The target was a bacterial methylated-DNA--[protein]-cysteine S-methyltransferase: MAITQKDGIGYEGPVLFAFDGAELCFLGLTDQQADLQKHFPQSALAPATNVQLKAAKNWLLTGEDAPAMTLYGTAFQQKVWKELLKIPCGKTVTYQYVAEKIGKPKAVRAVGSAVGKNPLSVFVPCHRVVHTSGGKVNYGWGAEIKLQLLTFESLL

The starting binder was a nanobody, numbered here sequentially along its chain: QVQLQESGGGLVQAGGSLRLSCAASGNTSNILLMGWYRQAPGKERELVAGIVTGSKPLYADSVKGRFTISRDNAKNTVYLQMNSLKPEDTAVYYCAVADSDYDIDIDLFPYWGQGTQVTVSS

A model of the two together, with the target as the first chain:
């Protein structure tokens, strides 16, 4: 459930947060505002205040006091993301497994698309979803970051 | 396909040092993650250290401060410098790698070496 990580998340690069009011709605492993725009092309979001940023960074470092969060997406996307939230740290599942768990076993491509559109990286652990037969490593922030997150989690 | 060859294991007294090497050959151009596992008799294989291209090394708590992983990209070689060795470090050490064209579905690493024995006597 909660991410409890004594030494953060094993990633030390840039992180971009966005809030809708008091609720975190975007977490990207990036310093590029364009990545936020891709997720939220309607410009209703603003960068976090210094207070919000400090709270979100502390949560990433400690796993404690997570900000309130909301997942903006279609009903299908939300079903996928809620299933991803069940994947424990240090474990992985396949895209096919997720498709089966949401009752859509033939929708593997659509699951892959939804996984890739995850707006709350790390919190919704899309990095824990892998291919069945060792296909191309896919992650919105690149294979290097995915492998770094998984390596860190394997060492906990 | 990637082939891995470990070397540098052996017998050492407690407190001593060893440096393991692992040379990668074959299709090495896309290797992103290199790591070392160990397996003691009767125990499950455990990840000891890993290094992802562009990121700092990661270590198991049991070896932090004593072991250092490094890589030489020109030689496609990963090293494990093991200092202050303890009898509980006795194990077969395996080199492992992952590349960008292989997603990790069961194990973190698809490619493995044959292993090299490290024995630490008291």
């Amino acid at each position: 459930m909660a991410i409890t990580q004594k030494d953060g998340i094993g990633y030390e690069g840039p992180v971009l947060f966005a809030f809708d009011g008091a609720e975190l709605c975007f977490l990207g492993l990036t310093d590029q505002q364009a990545d936020l725009q891709k997720h939220f092309p309607q410009s209703a979001l603003a960068p976090a205040t210094n207070v919000q940023l400090k709270a979100a960074k502390n949560w990433l470092l400690t796993g404690e006091d997570a900000p309130a969060m909301t997942l903006y997406g279609t009903a299908f996307q939300q079903k996928v993301w809620k299933e991803l939230l069940k994947i424990p740290c240090g474990k992985t599942v396949t895209y096919q497994y997720v498709a089966e768990k949401i009752g859509k076993p033939k929708a593997v491509r659509a699951v892959g698309s939804a996984v890739g559109k995850n707006p709350l990286s790390v919190f919704v652990p899309c990095h824990r979803v892998v291919h069945t037969s060792g296909g191309k490593v896919n992650y919105g922030w690149g294979a290097e970051i995915k492998l770094q997150l998984l390596t860190f989690e394997s060492l906990l | 396909q990637v082939q891995l060859q470990e070397s540098g294991g052996g017998l050492v007294q407690a407190g001593g040092s060893l440096r393991l090497s692992c040379a990668a050959s074959g299709n090495t151009s896309n290797i992103l993650l290199m790591g070392w596992y160990r397996q003691a008799p009767g125990k499950e294989r455990e990840l000891v250290a890993g290094i992802v291209t562009g990121s700092k090394p990661l270590y198991a708590d049991s070896v932090k401060g004593r072991f250092t992983i490094s890589r030489d990209n020109a030689k496609n070689t990963v090293y494990l410098q093991m200092n202050s060795l303890k009898p509980e470090d006795t194990a077969v050490y395996y080199c492992a790698v992952a590349d960008s064209d292989y997603d990790i579905d069961i194990d973190l690493f698809p490619y493995w070496g044959q292993g090299t024995q490290v024995t630490v006597s008291s």

The site comprised a target helix running from A143 to L155, the V129–V137 loop, and nearby loop residues around E12 and T92. The binder set L32 and L33 of CDR1, V52 and L58 of CDR2, and L108 of CDR3 against the helix, while D103 of CDR3 met the long loop. Every structure and binding outcome here was computed, and none was measured.

The first mutant, L32→R + L108→I, conferred greatly diminished predicted binding relative to the start. Binder L32 had rested on target A143, E144 and L147, and L108 on L150 and T151. The mutant could not be placed reliably, so its contacts were unknown, and the pair alone could not show which edit was responsible.

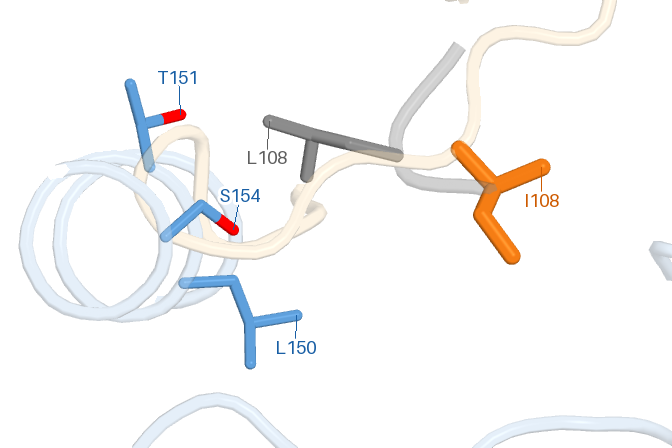
L108→I laid onto the earlier pose near target L150, T151 and S154, with the old side chain gray, the new one orange and target residues blue. Dashes in these pictures mark polar contacts in a single prediction; only those that persist from model to model count as bonds in the text.

L32→N alone appeared to compromise predicted binding severely, again leaving no trustworthy pose. Asparagine is close to leucine in size but polar, so the likely cost was the hydrophobic cover over target A143 and L147. Arginine may have had the same problem.

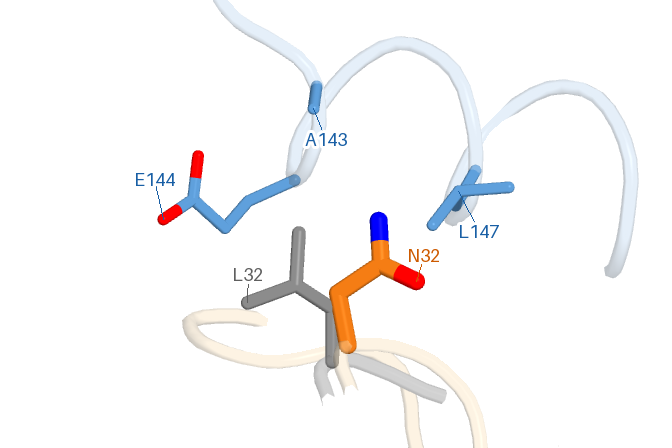
L32→N laid onto the earlier pose, beside target A143, E144 and L147.

With S55→Q, predicted binding improved greatly, and this mutant became the baseline. Both side chains lay against target Q148, but with glutamine the backbone of neighbouring binder K56 gained a hydrogen bond to Q148. The longer side chain plausibly seated CDR2 better along the helix.

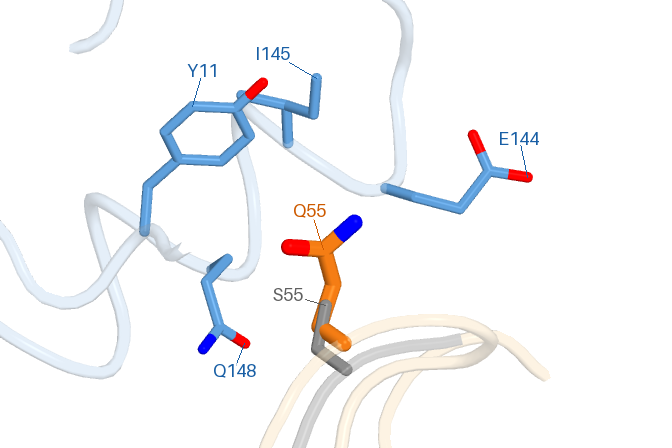
S55→Q, with target Y11, E144, I145 and Q148.

Swapping in Q55→S + Y102→I left a much weaker binder in the prediction. Serine made its own hydrogen bond to target Q148, but the one from the K56 backbone disappeared. Binder residue 102 only grazed the loop around target G135 and V137 either way, so the reversion was the likelier cause.

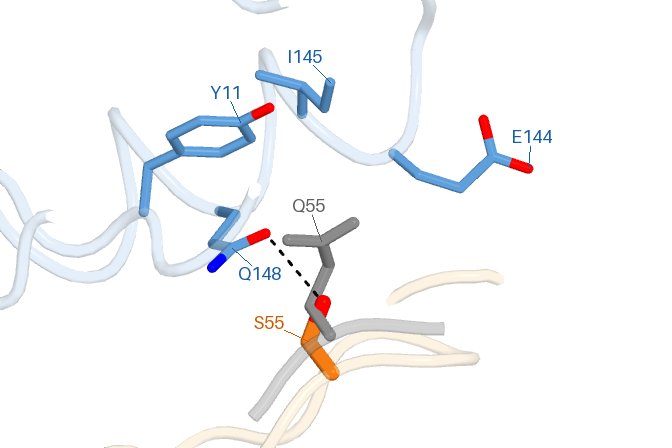
Q55→S, with target Y11, E144, I145 and Q148.

V52→R + D99→F made for a far worse predicted binder, with no dependable pose. Binder V52 had nestled among target E144, L147 and Q148, whereas D99 merely brushed V137. Arginine might have been too long for that niche despite the nearby glutamate, though the phenylalanine could also have contributed.

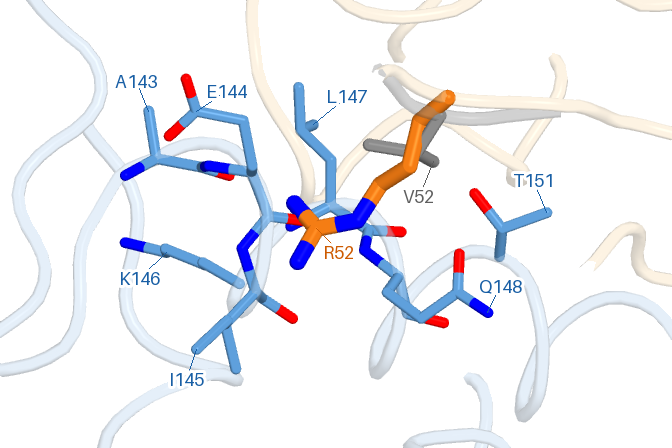
V52→R laid onto the earlier pose, with target helix residues including E144, L147 and Q148.

Judged against the baseline, L58→W sharply diminished predicted binding. The binder's leucine had fitted among target G10, Q148, T151 and F152. No credible pose emerged with tryptophan, suggesting that this space suited a moderate aliphatic side chain and could not take an indole.

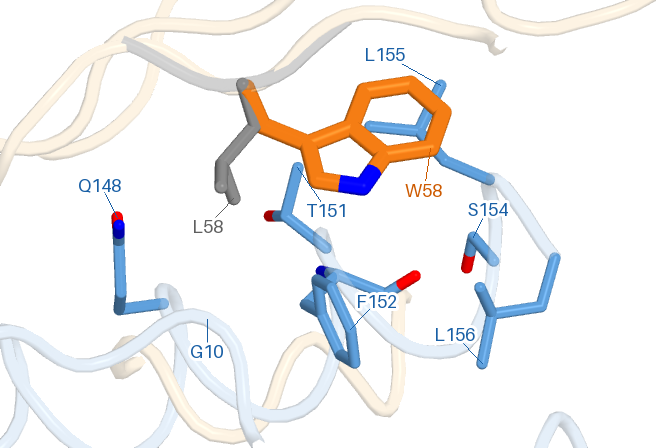
L58→W laid onto the earlier pose, near target G10, Q148, T151 and F152.

Q55→S + I104→V appeared to weaken modelled binding badly. Valine reached target V130, where the baseline's isoleucine had held no consistent contact. Serine again hydrogen-bonded to target Q148, yet binder K56 lost its backbone bond to that residue and L58 lost touch with it. This repeated pattern suggested that glutamine helped by positioning its neighbours.

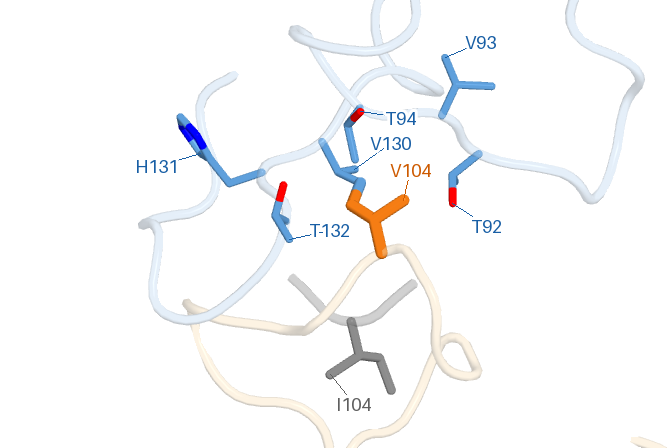
I104→V, with target T94, V130, H131 and T132.

With D101→E + D103→E, predicted binding improved, and both edits entered the baseline. Binder residue 101 traded a salt bridge with target K136 for simple packing. Residue 103, which in the preceding baseline had touched only V130, now also lay against H131 and V137, hydrogen-bonded to the backbones of H131 and G135, and formed a salt bridge with K146. Elsewhere, binder Y102 met target G134, and framework D61 paired with target K6. The contacts pointed toward E103, but neither edit was tested alone.

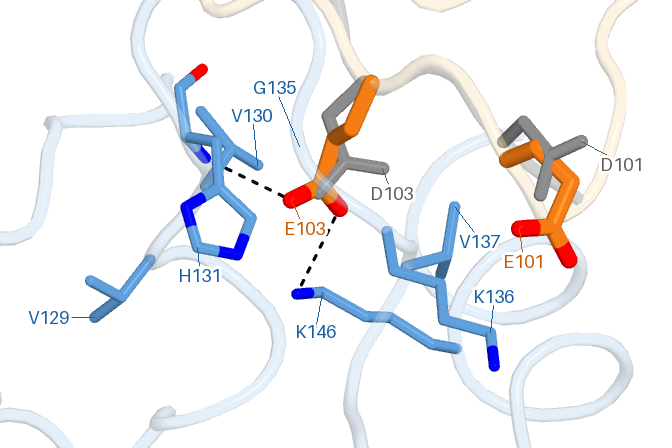
D101→E + D103→E, with target V130, H131, G135, K136, V137 and K146.

Swapping in L108→I gave an about equally good predicted binder, and leucine stayed. Both isomers covered target L150 and T151, and the D61–K6 salt bridge vanished without evident cost. Although the background had changed, this tolerance suggested that L32→R had caused the earlier loss.

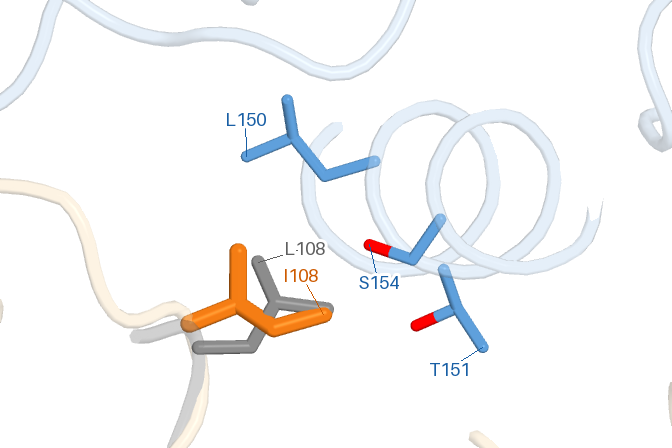
L108→I, with target L150, T151 and S154.

S100→N + E101→Q made for an essentially unchanged binder in the prediction and was not adopted. Binder residue 100 kept its main-chain hydrogen bond to target V137, which needs no particular side chain. Q101 only skimmed target G134, G135 and K136, and D61 again left K6. A negative charge at 101 thus seemed dispensable here.

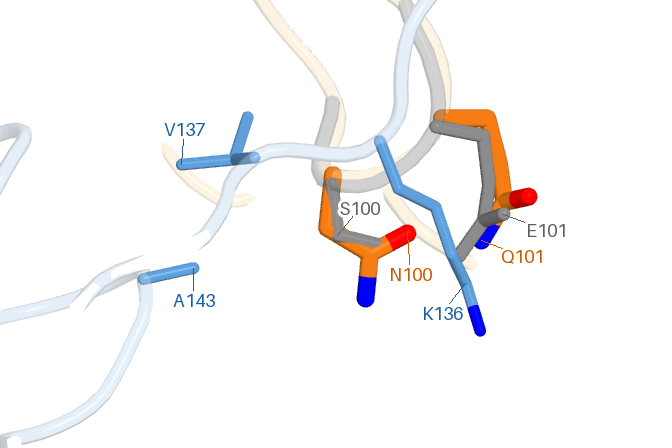
S100→N + E101→Q, with target K136, V137 and A143.

Relative to the baseline, V52→R + E103→Y conferred far poorer predicted binding and no reliable pose. Tyrosine could not supply the charge that binder E103 had offered target K146. However, arginine at 52 had already accompanied one such collapse, so tyrosine's share was uncertain.

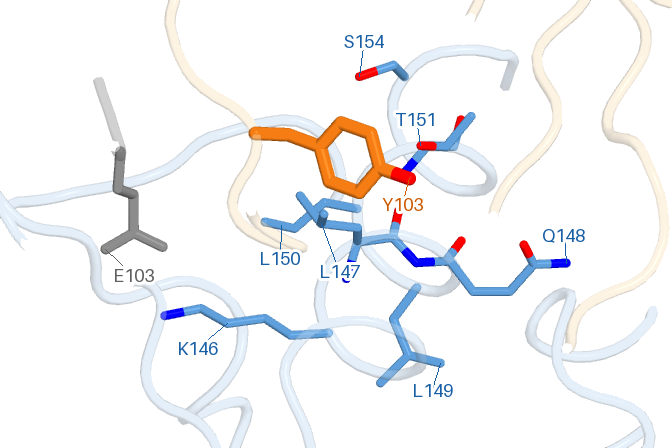
E103→Y laid onto the earlier pose, with target K146, L147, L150 and T151.

Y102→R + D105→P appeared to boost predicted binding, and the pair was carried forward. Binder Y102 had leaned on target G134, while arginine made only glancing contact there and at G135. D105 had touched target T94 and shared a backbone hydrogen bond with H131. Proline, lacking an amide hydrogen, instead bonded through its carbonyl to T92 and rested on T132. The D61–K6 pairing also lapsed. Loop stiffening or the more positive charge might have helped, but the contacts did not clearly explain the gain.

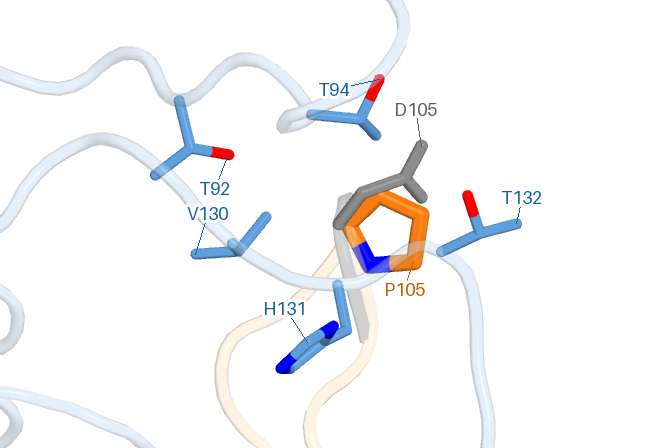
D105→P, with target T92, T94, H131 and T132.

With V52→I + E103→D, predicted binding weakened greatly. Isoleucine touched the same target residues as valine, and aspartate kept the H131 and G135 hydrogen bonds and the K146 salt bridge. Binder R102 and I104 even gained contact with target G134 and L147, respectively. However, S100 lost its backbone bond to target V137, and E101 lost both its packing and the salt bridge it had by then formed with K136. The shorter acid may have pulled CDR3 out of register, or the extra bulk at 52 may have shifted the binder.

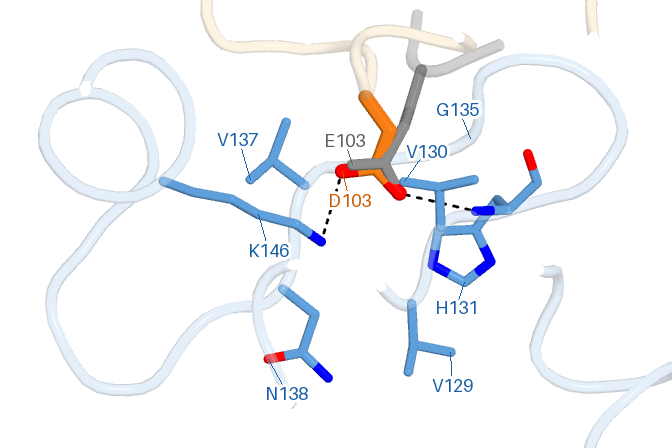
E103→D, with target V130, H131, G135, V137 and K146.

Swapping in P105→N left predicted binding about as strong, so proline remained. Asparagine kept the backbone bond to target T92, added a side-chain bond to it, restored the H131 backbone bond, and touched T94 and V130 in place of T132. Binder R102 also settled against target G134. The richer network brought no evident gain, and proline's rigidity was apparently not essential.

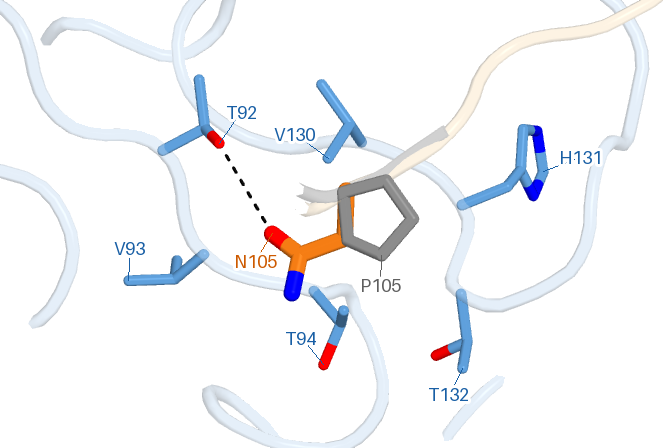
P105→N, with target T92, T94, V130 and H131.

G50→W + V52→T made for a much worse predicted binder. Where glycine had scarcely reached target T151, tryptophan hydrogen-bonded to it and pressed against it and Q148. Binder T53 also gained hydrogen bonds to target E144. But T52 lost valine's contact with L147, and binder Q55, K56 and L58 all lost their hold on Q148. The indole may have pried CDR2 away, though the more polar threonine could share the blame.

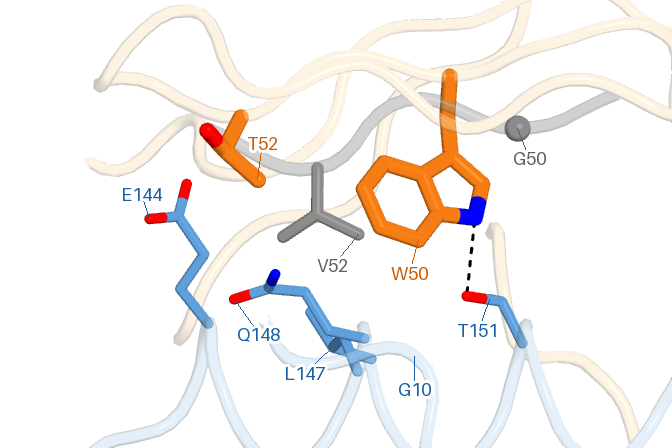
G50→W + V52→T, with target E144, L147, Q148 and T151.

Judged against the baseline, G50→S + Q55→F diminished predicted binding. Serine, like glycine, just brushed target T151. Phenylalanine spread beyond Q148 onto target Y11, E144 and I145, and binder L58 gained contact with L155. These additions did not explain the decline, although covering the charged E144 with a nonpolar ring might have carried a cost.

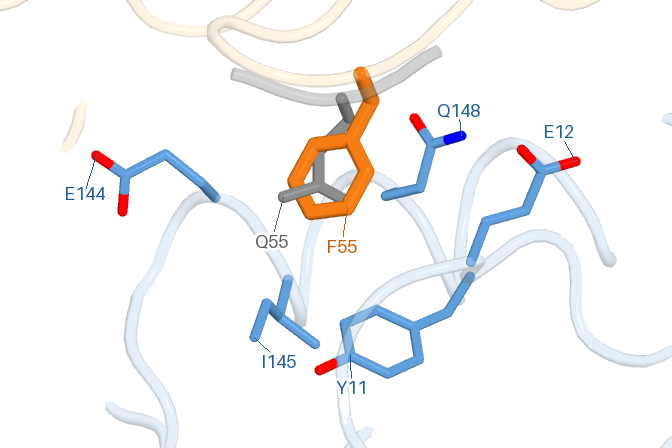
Q55→F, with target Y11, E144, I145 and Q148.

The best design overall carried S55→Q + D101→E + Y102→R + D103→E + D105→P, had a confidently modelled interface, and was predicted to bind far better than the start: QVQLQESGGGLVQAGGSLRLSCAASGNTSNILLMGWYRQAPGKERELVAGIVTGQKPLYADSVKGRFTISRDNAKNTVYLQMNSLKPEDTAVYYCAVADSEREIPIDLFPYWGQGTQVTVSS

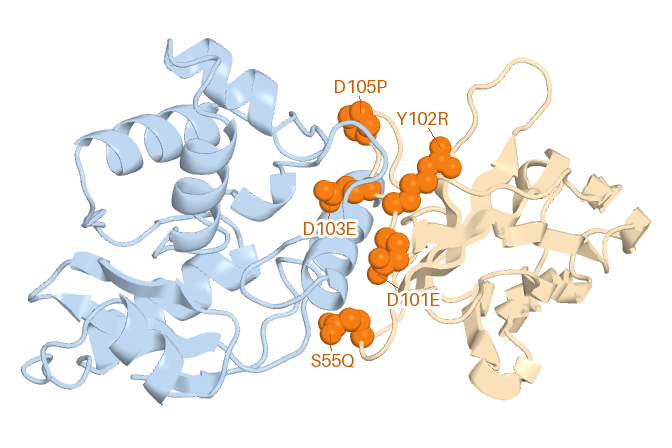
The final complex, with the target pale blue, the binder pale orange and the side chains that differ from the start as orange spheres.

Taken together, the predictions favored compact hydrophobic side chains along the target helix: binder L32 and V52 around L147, L58 against T151 and F152, and leucine or isoleucine at 108 over L150 and T151. Glutamine at binder 55 gave the clearest single gain, apparently by helping the K56 backbone engage target Q148. In CDR3 they favored glutamate at 103, facing target K146 and the H131 and G135 backbone, with the main chain of 100 bonded to V137. Binder positions 100, 101 and 105 tolerated neutral amides, and 105 also suited proline. They disfavored polar residues at 32, tryptophan at 58 and a return to serine at 55. Replacing G50 or V52 also looked risky, though those edits only ever came in pairs. Above all, they favored preserving the hold on target Q148 and V137 over adding contacts elsewhere.